# Nanobody designs against a DsrH-like protein from Methanothrix

Target, a DsrH-like protein from an unclassified Methanothrix: MEQDRQLHSDAKGPRVDVFLLTKPPFSERARFCMRLISLSENAVLYLAGDGVYMLLEEALEDLPLNRIVACQEDLEARGVQAKDKTVVLVDFYERLVDDAMNEENKLYAF

Starting nanobody: QVQLVESGGRLVQTGGSLRLSCAASGDLSNIFVVGWFRQAPGKEREFVAAILWEDGRTYYADSVAGRFTISRDNAKNTVALQMNSLKPEDTAIYYCAAQIPGTESESALYWGQGTQVTVSS

Backbone model:
């Protein structure tokens, strides 16, 4: 019918490791998440809940991330400003679910 | 390990309604999301709907939005897909899938075996 959302469905992107962080920067879970990202060859970071506070951390800029995606609702609730490389989404969980339900991808949640 | 069993698929007439069920068993403690997918003959499997296991938010493909509703029954560890205003193009095998994220262990995506839905003209 009309949905051109998959205009490039035949052109597969590379497999990614999808990291969801909902815990704040000083948490044990956030530190573990960052360590696993540093070992990944193709990582995307999704930030929601208190995880959006990671955008205030300098260490984030040193990580080998293909993309950083942040939930608009959670940024606004916490007064956090996204930086120039962060994709801010109203439909954050739709994008996350699309990535997570791709059989080629791996999902890690913190 | 998680096992998923779909049920409820059958033949219905155009405009009819049908409710599919996905029963989950095994170690359910770490499920992040459960979704429904469908595959029509000669087509690729496509996303239909998903529900986040813990917070209950729902997401729908544009082709089914407003007609289908996904829900979770925590007491029965089941996920349902209520399908209203069915059309012939909804004819497909419907699959339930559950994503368990990795932490210190592997990420895994588990699939059911599917249930056939056929919508007659």

The site comprised a helical face, including target Tyr93, Val97 and Met101, and a strand from target Lys106 to Phe110. The starting binder met the helix with CDR1, CDR2 and framework residues, while CDR3 ran along the strand. Numbering is sequential along each chain, not by an antibody scheme.

All structures and effects on binding were computed, not measured. Each design was made from the best so far, the incumbent, and compared with it.

## 1. R57Y/T103S

Carrying R57Y/T103S, the binder was predicted to bind worse than the starting design. In CDR2, Arg57 had packed against target Tyr93, whereas tyrosine found no steady partner. In CDR3, serine only grazed the target, much as Thr103 had. The lost contact was a plausible cause, though the mutations were not separated.

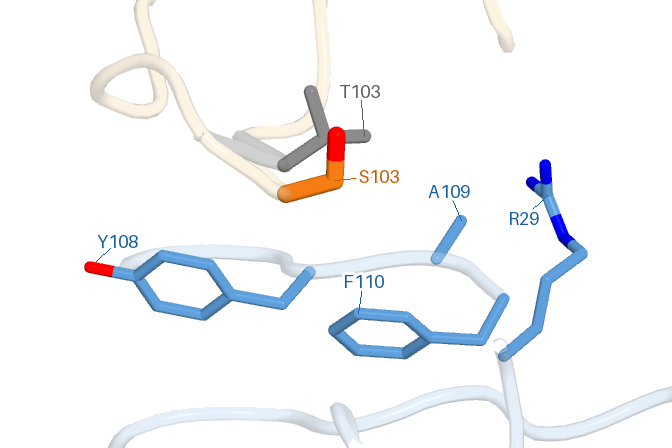
T103S near target Arg29, Tyr108, Ala109 and Phe110, with the old side chain gray, the new one orange and target residues blue. Only one of the repeated predictions is pictured each time, with dashes for its possible hydrogen bonds; some don't hold up in repeat predictions, and the text doesn't count them.

## 2. R57V

Against the incumbent, the R57V variant lost heavily on predicted affinity. No reliable pose emerged. Short, branched valine probably could not replace the reach or charge of arginine beside target Tyr93.

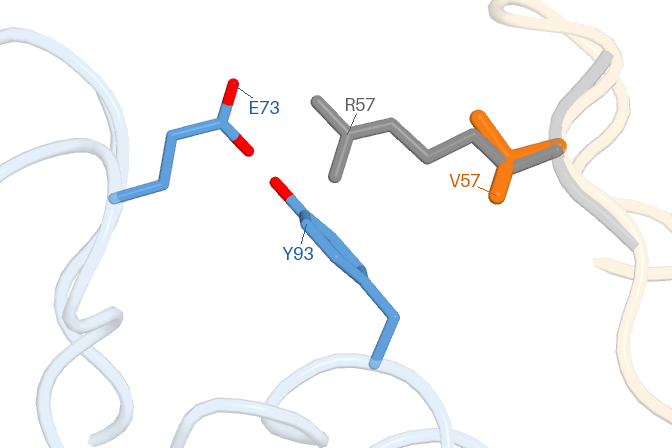
R57V laid onto the earlier design's pose, with target Glu73 and Tyr93.

## 3. L109F

In terms of predicted binding, L109F was a large improvement over the incumbent. Phenylalanine at this CDR3 position lay against target Met101 and Glu103, as leucine had. Aromatic rings pack well against methionine, and the broader surface may have outweighed the loss of a salt bridge between binder Arg45 and target Glu103. L109F was carried forward.

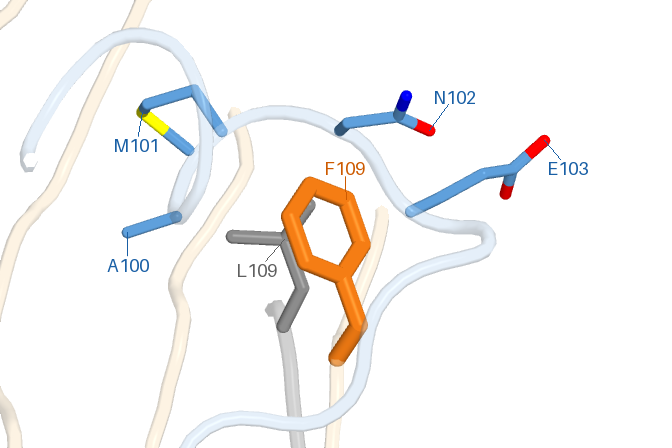
L109F with target Ala100, Met101, Asn102 and Glu103.

## 4. F32D/L52N

All told, the F32D/L52N variant was predicted to bind far more weakly, and its placement was uncertain. Binder Phe32 in CDR1 had sat among target Leu20, Leu96, Ala100 and Leu107, while Leu52 in CDR2 had rested on target Val97. Both mutations offered polar groups to nonpolar surfaces, so either could have been responsible.

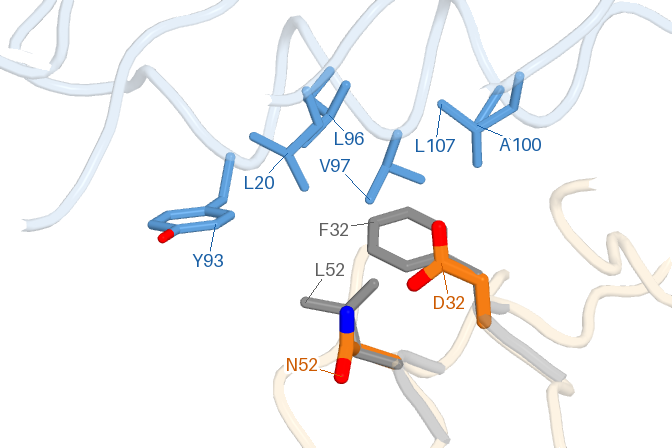
F32D/L52N laid onto the earlier design's pose, with target Leu20, Leu96, Val97, Ala100 and Leu107.

## 5. P101A

With P101A, the binder was expected to bind better than the incumbent. Proline in CDR3 had packed along target Leu107, Tyr108 and Ala109, whereas alanine merely brushed the first and last. However, binder Gln99 gained a hydrogen bond to the target Asn105 backbone, and binder Phe109 reached target Asn102. Removing the ring perhaps let the loop settle differently. This design became the incumbent.

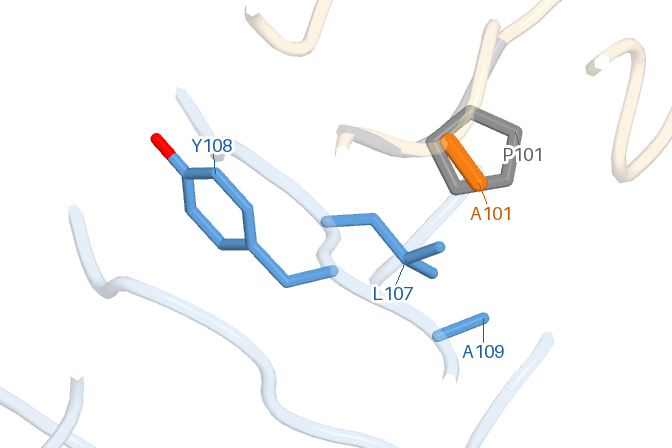
P101A with target Leu107, Tyr108 and Ala109.

## 6. V33I/T103P

Against the incumbent, the V33I/T103P variant won on predicted affinity. Isoleucine in CDR1 added target Val97 to valine's contact with target Met101. Where Thr103 had made only glancing contact, proline packed against the hydrophobic target residues Phe32, Leu36 and Phe110.

Binder Glu104 also formed a salt bridge with target Arg29, and Ala101 settled on target Leu107. Binder Gln99 and Ser107 stopped packing against target Ala100 and Leu107, respectively. Both mutations were kept, their separate contributions unknown.

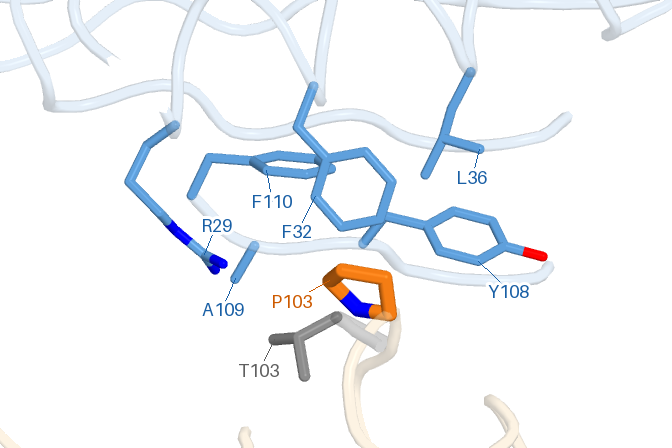
T103P with target Arg29, Phe32, Leu36 and Phe110.

## 7. I33Y/A97P

For predicted binding, I33Y/A97P was a long step backward, leaving no dependable pose. Binder Ile33 had fitted against target Val97 and Met101, and Ala97, at the base of CDR3, had lightly touched that methionine. Tyrosine may have been too bulky, or proline may have distorted the loop's base.

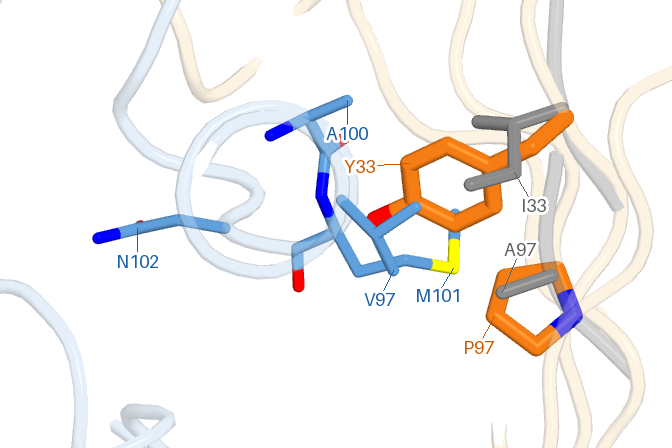
I33Y/A97P laid onto the earlier design's pose, with target Val97, Ala100, Met101 and Asn102.

## 8. F109Q

Overall, the F109Q variant was computed to bind far more weakly. Binder Phe109 had covered target Met101, Asn102 and Glu103, but with glutamine the complex could not be modelled convincingly. Alongside the leucine result, this suggested that the position needed a substantial hydrophobic surface.

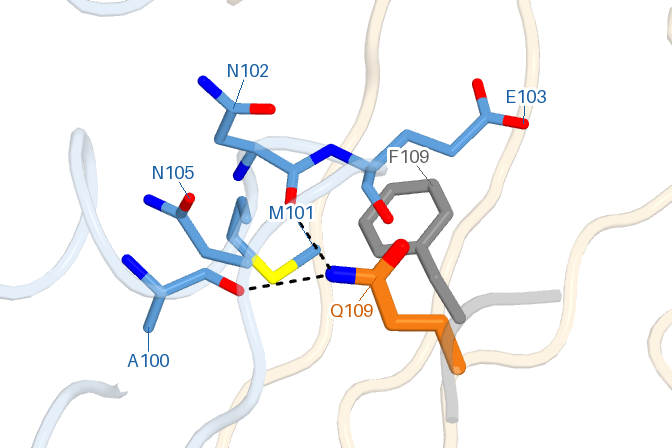
F109Q with target Met101, Asn102 and Glu103.

## 9. I33V/Q99K

Carrying I33V/Q99K, the binder was predicted to bind better than the incumbent. The restored Val33 touched target Met101 but gave up target Val97. In CDR3, lysine retained glutamine's contact with target Leu107 and its hydrogen bonds to the target backbone at Ala100 and Asn105. It added another at Asn102 and packed against Ala100.

Binder Ser107 traded packing on target Tyr108 for Leu107, and binder Phe109 lost target Asn102. Lysine's positive charge should suit the backbone carbonyls at a helix end, although its effect was not isolated. Both mutations went forward.

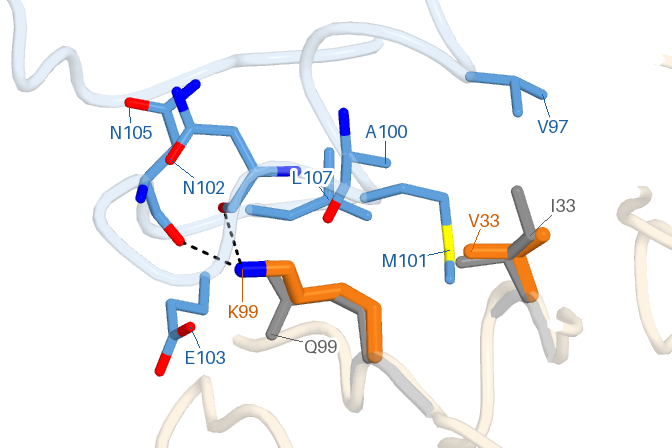
Q99K/I33V with target Val97, Ala100, Met101, Asn102, Asn105 and Leu107.

## 10. S107R

Set against the incumbent, the S107R variant lost on predicted affinity. Ser107 in CDR3 had both packed against and hydrogen-bonded to target Lys106 and Leu107. Arginine held no lasting contact, possibly because it was too long for this close approach or was repelled by the lysine.

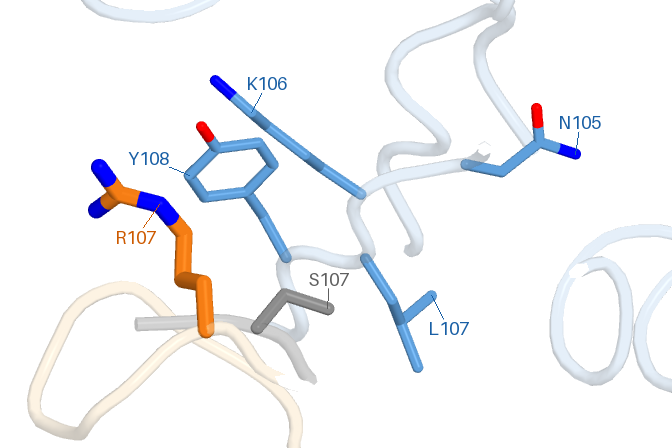
S107R with target Lys106, Leu107 and Tyr108.

## 11. F32L/L52K

In terms of predicted binding, F32L/L52K was a major setback, with no trustworthy pose. Leucine kept binder position 32 hydrophobic but may have underfilled the space among target Leu20, Leu96, Ala100 and Leu107. Lysine brought a charge to where binder Leu52 had met target Val97. Again, the two effects could not be separated.

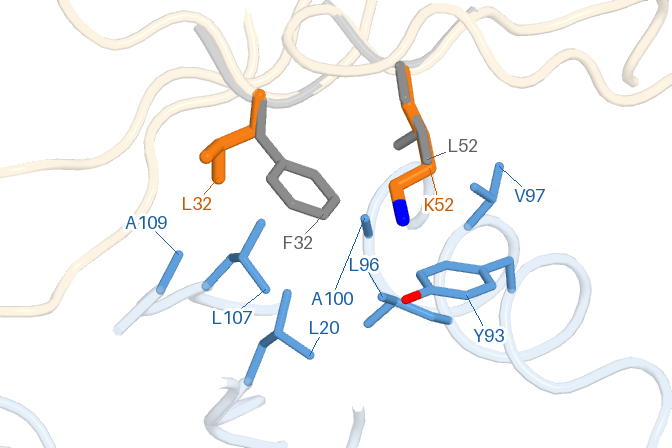
F32L/L52K laid onto the earlier design's pose, with target Leu20, Leu96, Val97, Ala100 and Leu107.

## 12. Y59F

All told, the Y59F variant was expected to bind about as well as the incumbent. Both rings at this CDR2 position packed against target Tyr93, Glu94 and Val97, so the hydroxyl appeared dispensable. Tyr59 stayed.

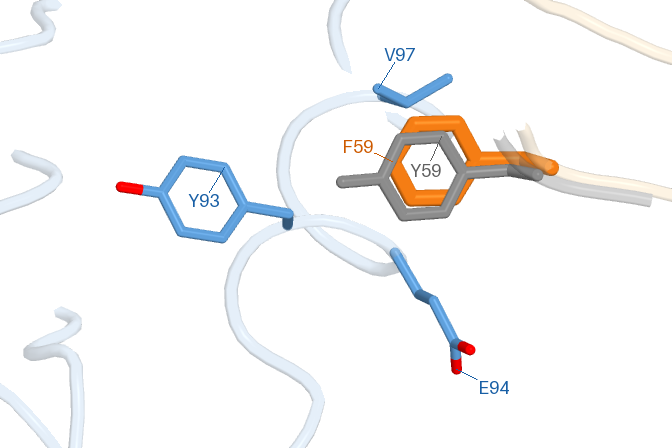
Y59F with target Tyr93, Glu94 and Val97.

## 13. R57Q/G102Y

With R57Q/G102Y, the binder was predicted to bind far worse. Glutamine did not hold arginine's contact with target Tyr93. In CDR3, tyrosine lost the backbone hydrogen bonds that Gly102 had made with target Leu107 and Ala109, and binder Ser107 lost its bond to target Lys106. A bulky side chain may have obstructed the strand pairing, but R57Q could also have contributed.

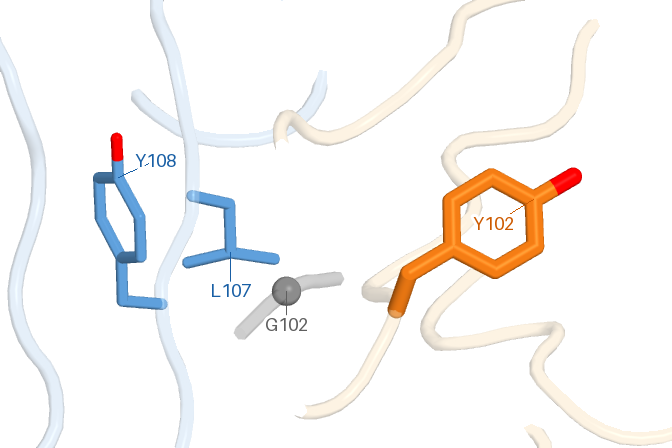
G102Y with target Leu107 and Tyr108.

## 14. S107Y

Against the incumbent, the S107Y variant lost badly on predicted affinity, and the pose shifted. Tyrosine hydrogen-bonded through its backbone to target Leu107 and packed against that residue and target Ala109, but lacked serine's contacts with target Lys106.

Binder Leu52 picked up target Tyr93, and binder Glu106 met target Lys106 and Tyr108. However, binder Ala101 left target Leu107, and Gly102 lost its backbone pairing. Like arginine, tyrosine seemed too large to preserve the original fit.

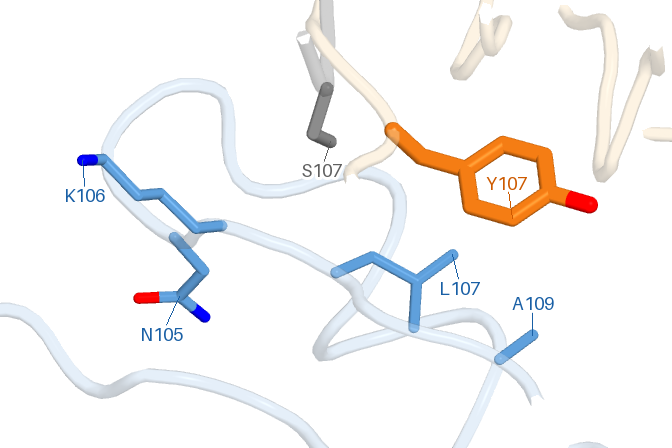
S107Y with target Lys106, Leu107 and Ala109.

## 15. R57K

For predicted binding, R57K was neither a gain nor a loss. Lysine did not maintain arginine's packing on target Tyr93, while binder Glu44 gained a contact with target His8. Every design with an uncharged residue at binder position 57 had fared worse, though only valine was tested alone. Positive charge may therefore have mattered more than the packing itself. Arg57 was retained.

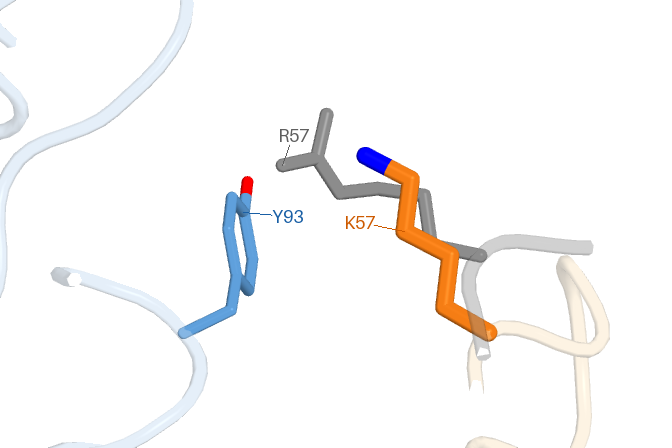
R57K with target Tyr93.

## 16. K99T

Overall, the K99T variant was predicted to bind far more weakly, and no pose could be assigned with confidence. Threonine was probably too short to reach the target backbone at Ala100, Asn102 and Asn105. Lysine had bonded to all of these, and glutamine to some.

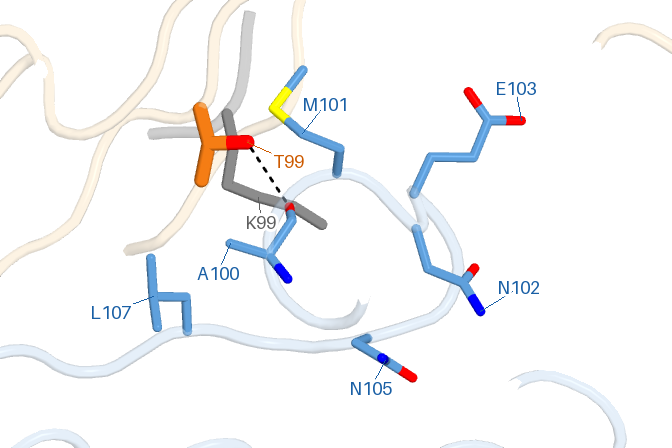
K99T with target Ala100, Asn102, Asn105 and Leu107.

## The final design and what the target favors

Design 9 was the best overall, differing from the start by Q99K/P101A/T103P/L109F. It was predicted to bind far better than the starting nanobody, with a confidently modelled interface.

Final sequence: QVQLVESGGRLVQTGGSLRLSCAASGDLSNIFVVGWFRQAPGKEREFVAAILWEDGRTYYADSVAGRFTISRDNAKNTVALQMNSLKPEDTAIYYCAAKIAGPESESAFYWGQGTQVTVSS

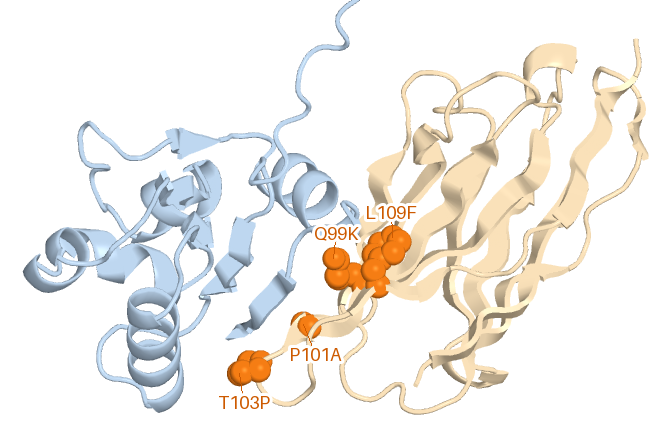
The whole final complex, with the target pale blue, the binder pale orange and side chains that differ from the start as orange spheres.

The predictions favored hydrophobic cover for the target helix, with an aromatic ring at binder position 109 over target Met101. Either tyrosine or phenylalanine served at binder position 59. Binder Phe32 and Leu52 appeared worth keeping, although they were only ever changed together.

In CDR3, the predictions favored a long hydrogen-bond donor at 99, with lysine in the best design, and alanine over proline at 101. The best design also paired binder Gly102 with the target strand, held it with the small, polar Ser107, and set Pro103 against target Phe32, Leu36 and Phe110. In CDR2, arginine or lysine was preferred at 57.

The changes to avoid, by these predictions, were bulk at binder position 107 and probably 102, short side chains at 57 and 99, and polar replacements over the target's hydrophobic patches.